# Side-chain changes in a nanobody against a Porphyromonas DUF4332 protein

Target, a DUF4332 domain-containing protein from Porphyromonas (possibly a single domain): MVNYKLEQIKAIEPACKQKLIKAGIENTMALSRASKTRVMRKKLSEQTKIDERRILKWANMVDLLRVNGIGADYVSILVIIGIGSMKNLSCADPEYIVQKMAEVNDKKNIVKRTPLVTVVNKWIEQAKVLPRGLEP

Starting nanobody (VHH), numbered sequentially rather than by an antibody scheme: QVQLQESGGGLVQPGGSLRLSCAASGSFLSIFTNGWYRQDPGKGRELVALIGSGGKTNYAGSVKGRFTISRDNAKNTVYLEMSSLKPEDTAVYYCNALLLRSSGRYTLFWGQGTQVTVSS

Predicted starting complex, target first:
């Protein structure tokens, strides 16, 4: 799993990044470790005053970074198109993902190139066999 | 130069039917996916139906059972057969295509749109 500074994760608002950093959460691996269980997410929510549902959303988003080939920019697009968890990815239609990512990127220009369907298929294959990364 | 041309829009009574067509022309290797979208004034485009290279379809919940997307690969044309039309189906309908270009890259193209109006 590649470890990104929170500044590289566009899906987390700047004010929320500041609150997470003050709580000792400086990168995606730290966020993942601090949000694995409901009890941990509740504690983090109380410490940061960030809604627990948002913390769960980000926990699922950073869990996707365990997939080889999914980096900070691709994970942001995946969340926008509704692929916000490993389970969502494992059950997804690869042609749907390719189409929706192309639509978002055409509008928002987040990446230089959207992935080919063969790349997305490899993401889905990994998502089906990767062990559970967090408690729902 | 790639162009998408929609046709088949118009005025129809509630309960009526229309068939939209979207023909692709120009230089490309193949069509990967086709979609139909619709847009109300002041809102974003919403997905209505999508058809993939293998023919697998996806529909918005609001149109399931009433709309059918299909494709004629020989003509590079995608269709949207709309039945049991309701006033809330009134919108500009856009087709799109994700095309594999001769460069080996996917490129997304949009049509110009066709108006569908469902009114008494």
């Amino acid at each position: 799993m590649v470890n990104y500074k929170l500044e590289q994760i566009k899906a987390i608002e700047p004010a929320c990044k500041q609150k997470l950093i003050k709580a000792g959460i400086e990168n995606t691996m730290a966020l993942s470790r601090a949000s694995k269980t409901r009890v941990m997410r509740k504690k983090l929510s109380e410490q940061t005053k960030i809604d627990e549902r948002r913390i769960l959303k980000w926990a699922n988003m950073v869990d996707l970074l365990r997939v080889n080939g999914i980096g900070a920019d691709y994970v942001s697009i995946l969340v926008i198109i509704g692929i916000g968890s490993m389970k969502n990815l494992s059950c997804a239609d690869p042609e749907y993902i390719v189409q929706k990512m192309a639509e978002v990127n055409d509008k928002k220009n987040i990446v230089k190139r959207t992935p080919l369907v063969t790349v997305v298929n490899k993401w889905i294959e990994q998502a089906k066999v990767l062990p559970r990364g967090l408690e729902p | 130069q790639v162009q998408l041309q929609e046709s088949g829009g118009g005025l129809v009574q509630p309960g009526g039917s229309l068939r939209l067509s979207c023909a692709a022309s120009g230089s490309f290797l193949s069509i990967f996916t086709n979609g139909w979208y619709r847009q109300d004034p002041g809102k974003g485009r919403e997905l209505v139906a999508l058809i993939g290279s293998g023919g697998k379809t996806n529909y918005a919940g609001s149109v399931k059972g009433r709309f059918t997307i299909s494709r004629d690969n020989a003509k590079n044309t995608v269709y949207l057969e709309m039945s049991s039309l309701k006033p809330e189906d009134t919108a500009v309908y856009y087709c799109n295509a994700l095309l594999l270009r001769s460069s080996g890259r996917y490129t997304l193209f949009w049509g110009q749109g066709t108006q569908v109006t469902v009114s008494s």

The site spans a target helix carrying Glu95, Tyr96, Val98, Gln99, Ala102 and Glu103, with Asp93, Asp106 and the stretch from Lys112 to Val117 nearby. All structures and binding outcomes here are computed predictions, not measurements. Each round modifies the incumbent, the best design so far.

## Round 1

F32A + T33H alters CDR1, where Phe32 packs against target Glu95, Val98 and Val117, and Thr33 hydrogen-bonds to target Gln99. Per the model, the pair probably lowers affinity. No reliable pose emerges, perhaps because alanine removes nonpolar surface or histidine crowds the helix.

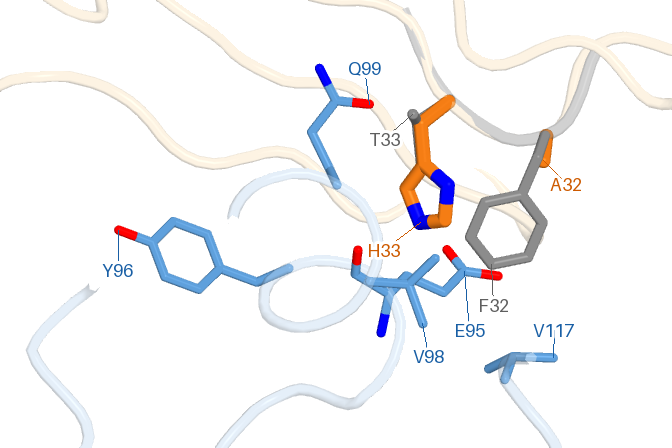
T33H + F32A overlaid on the earlier pose near target Glu95, Val98 and Gln99, with old side chains gray, new ones orange and target residues blue. The close-ups each come from a single predicted structure, whose polar contacts are dashed; a bond that most other predictions lack is treated as absent in the text.

## Round 2

N96Y + L108N alters CDR3, where Asn96 hydrogen-bonds to target Gln99 and Leu108 lies against target Glu103 and Asp106. Predicted binding drops. The variant cannot be placed confidently; tyrosine may be too bulky beside the helix.

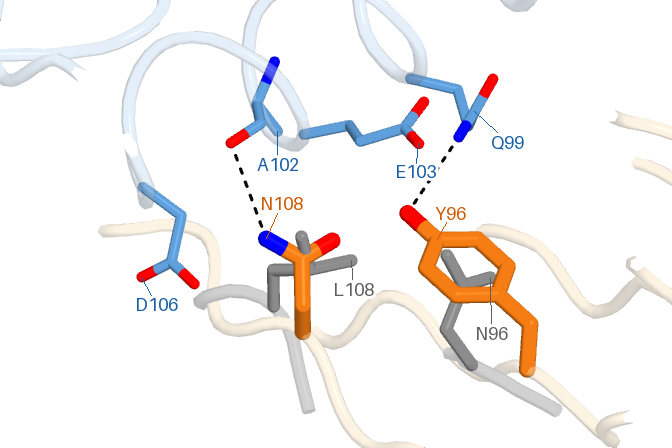
L108N + N96Y near target Gln99, Glu103 and Asp106.

## Round 3

T33I + G54K + L108N replaces the same Thr33 and Leu108, plus CDR2 Gly54, which grazes target Glu95. In the model, this set far outperforms the starting design and becomes the incumbent.

Ile33 packs against target Glu95, which Lys54 only brushes. Asn108 hydrogen-bonds to target Gln99 and Asp106, while binder Leu98 leaves target Val98 and Ala102. An amide plausibly suits this polar patch better than leucine, although no single change can be credited.

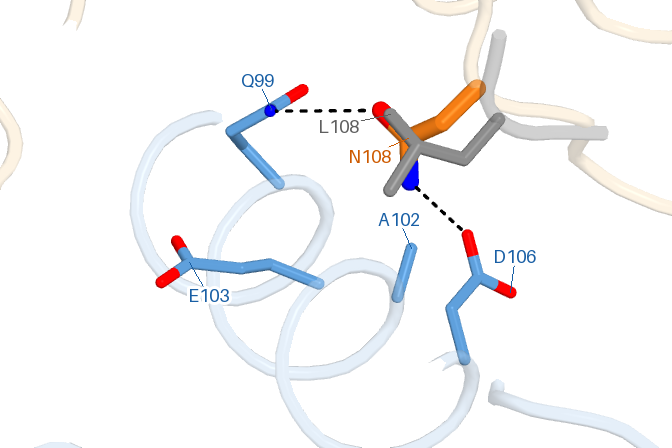
L108N beside target Gln99, Glu103 and Asp106.

## Round 4

N58H + N108L replaces CDR2 Asn58, hydrogen-bonded to target Asp93, and Asn108, bonded to target Gln99 and Asp106. The pair seems to diminish predicted affinity. His58 keeps its bond and adds packing against target Asp93 and Tyr96, whereas Leu108 merely rests on Asp106. The lost bonds at 108 are the likelier cost.

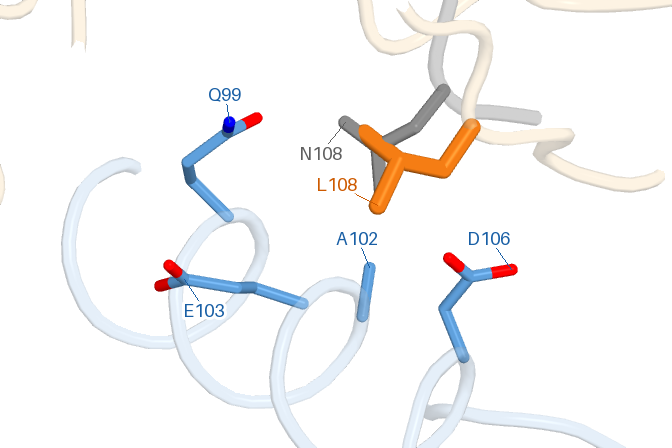
N108L beside target Gln99 and Asp106.

## Round 5

K56P + N58Y changes two CDR2 residues that contact target Asp93. Per the model, it probably lowers affinity sharply. Pro56 meets target Glu95, and Tyr58 packs against target Asp93 and Tyr96 without a hydrogen bond. Binder Phe32, Leu50 and Ser53 also lose contacts, suggesting that proline or the larger ring disturbs the fit.

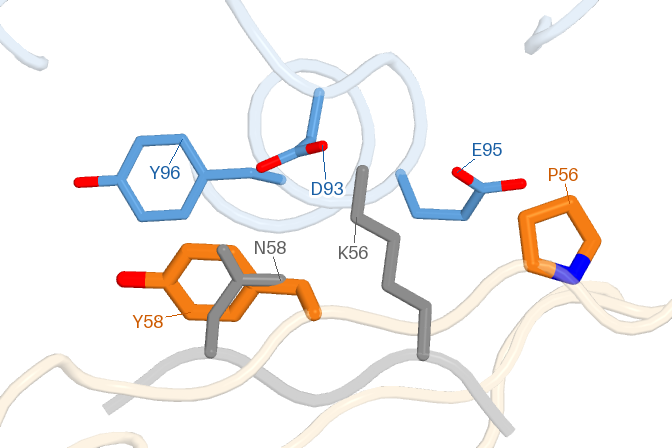
N58Y + K56P near target Asp93, Glu95 and Tyr96.

## Round 6

I33S + N108A shortens Ile33, which rests on target Glu95, and Asn108, the partner of target Gln99 and Asp106. Modelled binding falls steeply, with no dependable pose. Losing nonpolar bulk and hydrogen bonds together probably leaves too little support.

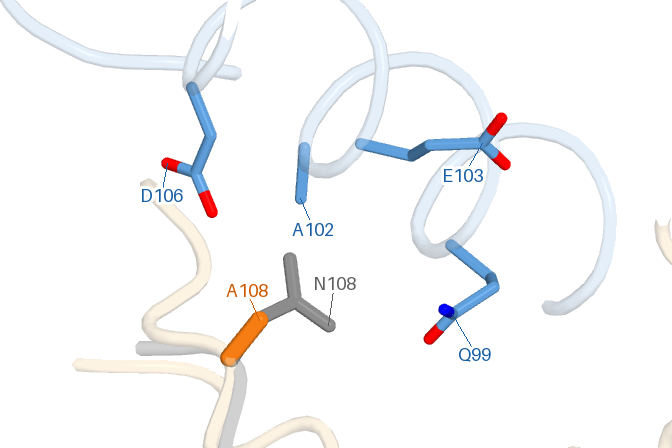
N108A overlaid on the earlier pose near target Gln99 and Asp106.

## Round 7

L98A + N108P replaces two CDR3 residues touching target Gln99. The variant is predicted to trail the incumbent badly, and its placement is uncertain. Neither new side chain can hydrogen-bond, and proline may distort the loop's base.

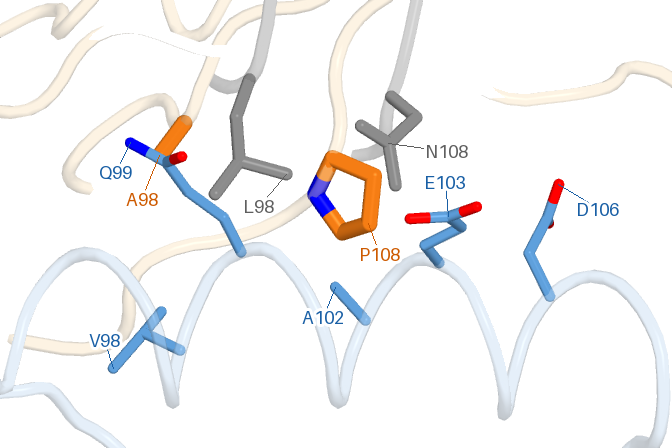
N108P + L98A near target Val98, Gln99 and Asp106.

## Round 8

F32P + N108L removes the Phe32 ring from target Glu95, Val98 and Val117, along with the Asn108 amide. This seems to diminish modelled affinity. Pro32 makes no lasting contact, Leu108 lies against target Glu103, and binder Ser53 releases target Glu95. A new salt bridge from binder Lys56 to target Asp93 apparently fails to compensate.

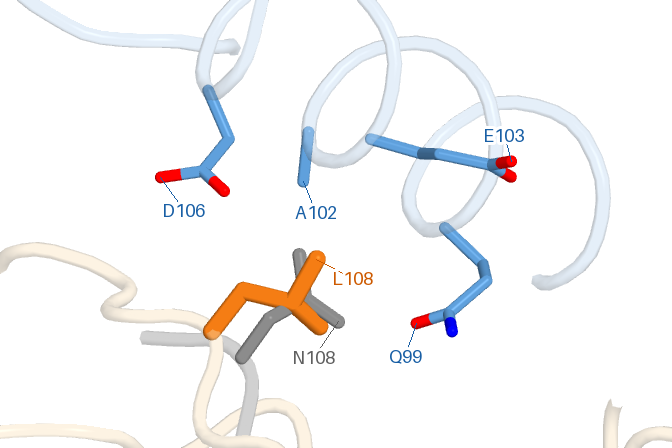
N108L beside target Gln99, Glu103 and Asp106.

## Round 9

S103E + N108G changes CDR3 Ser103, which skims target Arg113, and the hydrogen-bonding Asn108. Per the model, affinity probably falls a long way. No credible pose supports a glutamate–arginine pairing, and glycine may loosen the loop as well as removing the amide.

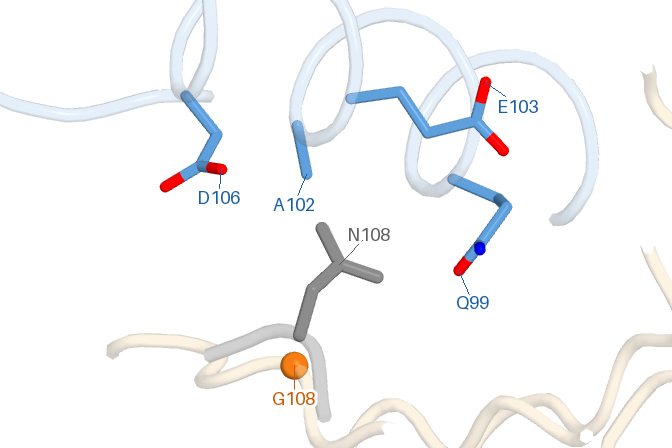
N108G near target Gln99 and Asp106.

## Round 10

F28T + N58H + N108L repeats round 4 and also replaces CDR1 Phe28, which has no persistent target contact. Predicted binding holds roughly steady, and the incumbent stays. His58 packs against target Tyr96, Leu108 only skims the helix, and Thr28 makes no stable contact. Comparison with round 4 suggests that F28T helps indirectly.

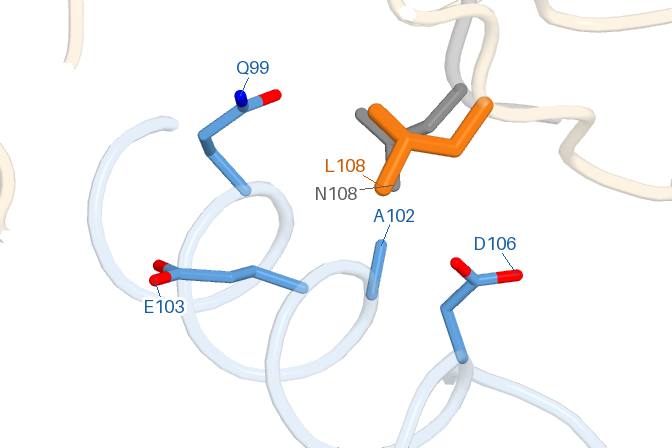
N108L near target Gln99, Ala102, Glu103 and Asp106.

## Round 11

F28T + L29S replaces two hydrophobic CDR1 residues, neither in steady contact with the target. The pair outperforms the incumbent in the model and is carried forward. The new residues also stay clear of the target, so contacts do not explain the gain; small polar side chains may suit an exposed loop.

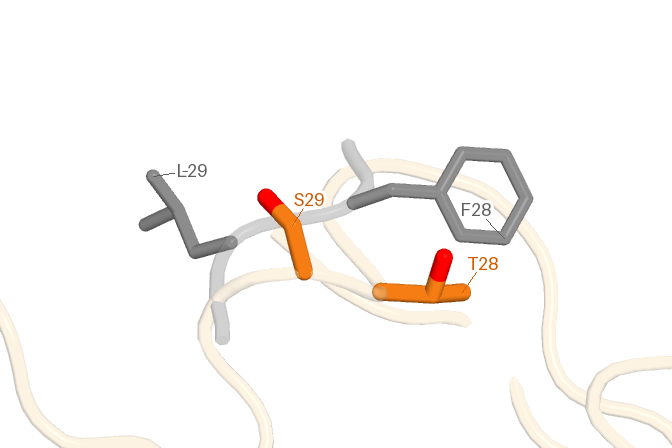
F28T + L29S, with no target residue near enough to draw.

## Round 12

I33F + G52S + Y106R enlarges Ile33, now against target Glu95 and Gln99, and CDR2 Gly52, which grazes Glu95. It also replaces CDR3 Tyr106, which packs against target Val98 and Leu116 and bonds to the Val117 backbone. The set seems to diminish predicted affinity greatly, leaving no trustworthy pose. Added bulk may crowd the helix, and arginine probably suits the nonpolar patch poorly.

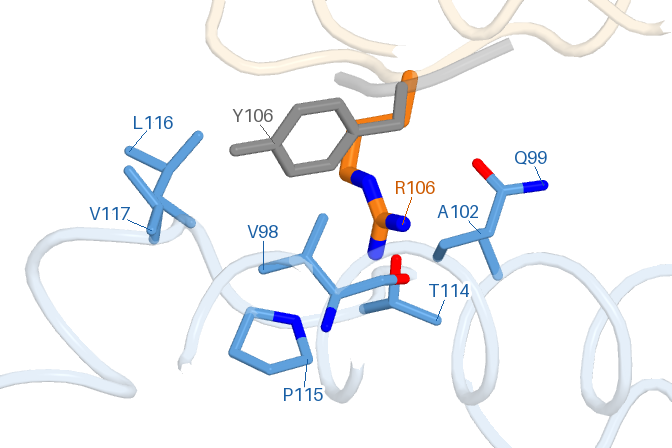
Y106R overlaid on the earlier pose near target Val98, Leu116 and Val117.

## Round 13

L50E + N58T + R105K alters CDR2 Leu50, against target Tyr96 and Gln99; Asn58, against target Asp93 and Tyr96; and CDR3 Arg105, bonded to the target Lys112 backbone beside like-charged Arg113. Per the model, affinity probably drops heavily. The pose is unresolved, but burying glutamate near an acidic surface is a plausible penalty.

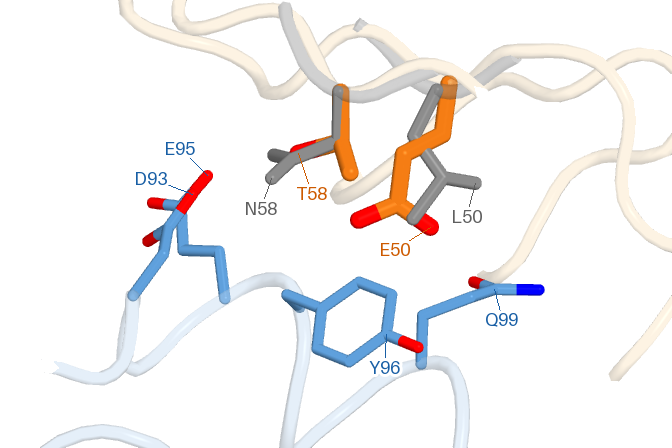
L50E + N58T overlaid on the earlier pose near target Asp93, Tyr96 and Gln99.

## Round 14

F32P + N58H replaces Phe32, now against target Glu95 and Val117, and Asn58, against target Asp93 and Tyr96. Computed binding rises, making this the incumbent.

His58 both bonds to target Asp93 and packs against it and Tyr96. Pro32 has no steady contact, but binder Ile33 now reaches target Val98 and Val117, and Leu100 meets target Leu116. These gains apparently outweigh binder Ser53 losing its bonds to target Glu95. Both changes previously fell short when paired with N108L, which supports keeping Asn108.

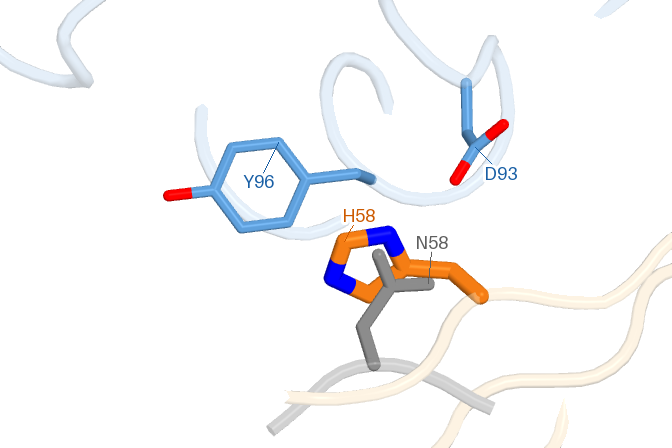
N58H beside target Asp93 and Tyr96.

## Round 15

I33S + H58N + Y106Q shrinks Ile33 and His58, with the contacts just described, and Tyr106, which covers target Val98 and Ala102 and bonds to the Pro115 backbone. The modelled variant greatly underperforms the incumbent. Ser33 bonds to target Gln99 and Gln106 to target Thr114 and Pro115, while Asn58 scarcely reaches target Asp93. Extra hydrogen bonds apparently cannot replace the lost packing.

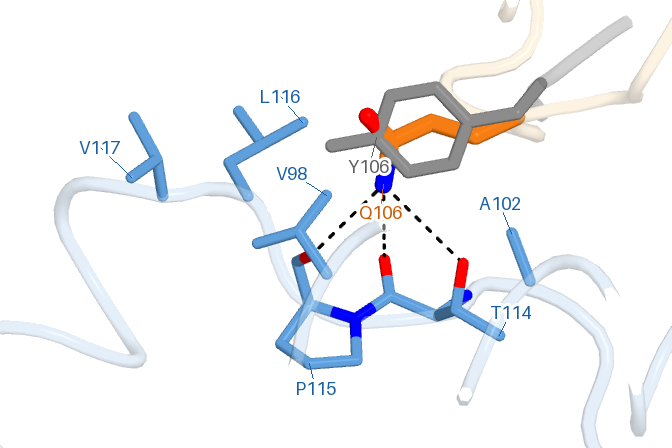
Y106Q near target Val98, Ala102, Thr114 and Pro115.

## Round 16

K56I + T57R + N96S changes three lightly engaged residues: Lys56 near target Glu95 and Asn121, Thr57 near target Asp93, and Asn96 near target Gln99. It seems to diminish computed affinity severely. Ile56 brushes Glu95, and the others make no regular contact. Such small differences hardly explain the loss; loop shape or charge placement may matter.

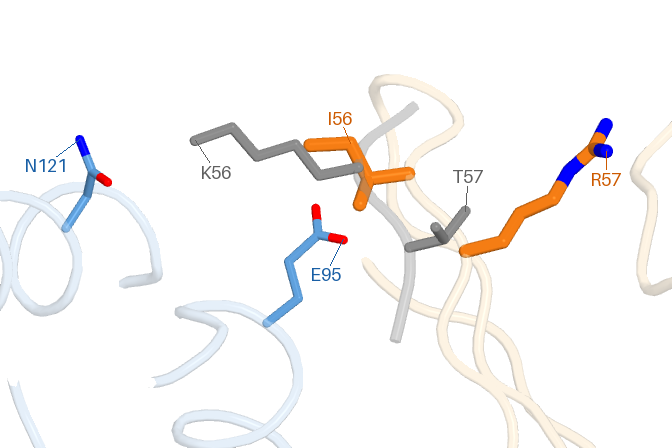
K56I + T57R near target Glu95 and Asn121.

## Round 17

G104S + N108E changes CDR3 Gly104, at the edge of target Arg113, and Asn108, bonded to target Gln99. Per the model, affinity probably declines steeply. The nanobody adopts a different pose, with Ser104 grazing target Val2 and Glu108 unengaged. Repulsion from target Glu103 and Asp106 could contribute.

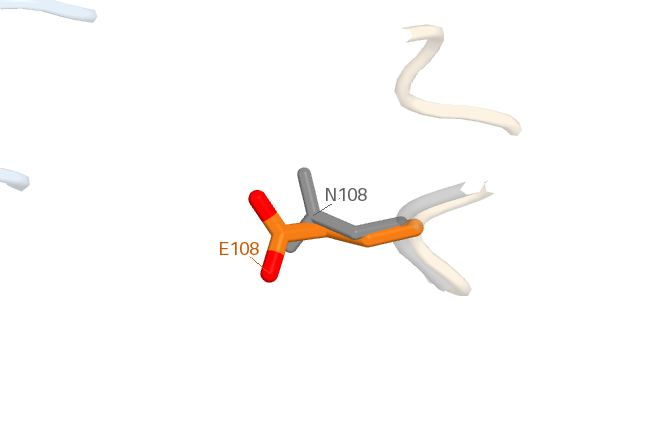
N108E with the old binder overlaid on the new pose and no target residue near enough to draw.

## The resulting design and what the target favors

The best design comes from round 14 and carries F28T + L29S + F32P + T33I + G54K + N58H + L108N. It is predicted to bind far better than the start, with a confidently modelled interface.

Final sequence: QVQLQESGGGLVQPGGSLRLSCAASGSTSSIPINGWYRQDPGKGRELVALIGSKGKTHYAGSVKGRFTISRDNAKNTVYLEMSSLKPEDTAVYYCNALLLRSSGRYTNFWGQGTQVTVSS

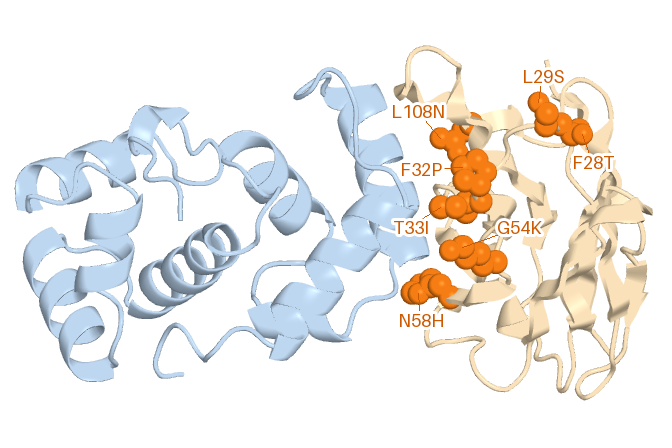
The whole final complex, with the target pale blue, the binder pale orange and side chains differing from the start as orange spheres.

The predictions favor nonpolar packing bordered by neutral hydrogen-bonding groups. A medium, branched side chain at binder position 33 covers target Val98 and Val117, while binder Tyr106 covers Val98 and Ala102, and Leu100 meets target Leu116. Binder Leu47, Leu50 and His58 gather around target Tyr96, with the histidine also bonding to target Asp93.

Among the polar contacts, binder Asn108 and framework Tyr37 bond to target Gln99, Tyr37 also to target Glu103, and Arg105 to the target Lys112 backbone. Small polar residues are favored at binder positions 28 and 29, away from the interface.

Because changes came in groups, the cautions are inferences. The predictions disfavor replacing Asn108, placing serine or a ring at 33, trading Tyr106 for a flexible polar side chain, and introducing glutamate at 50 or 108, facing the acidic helix.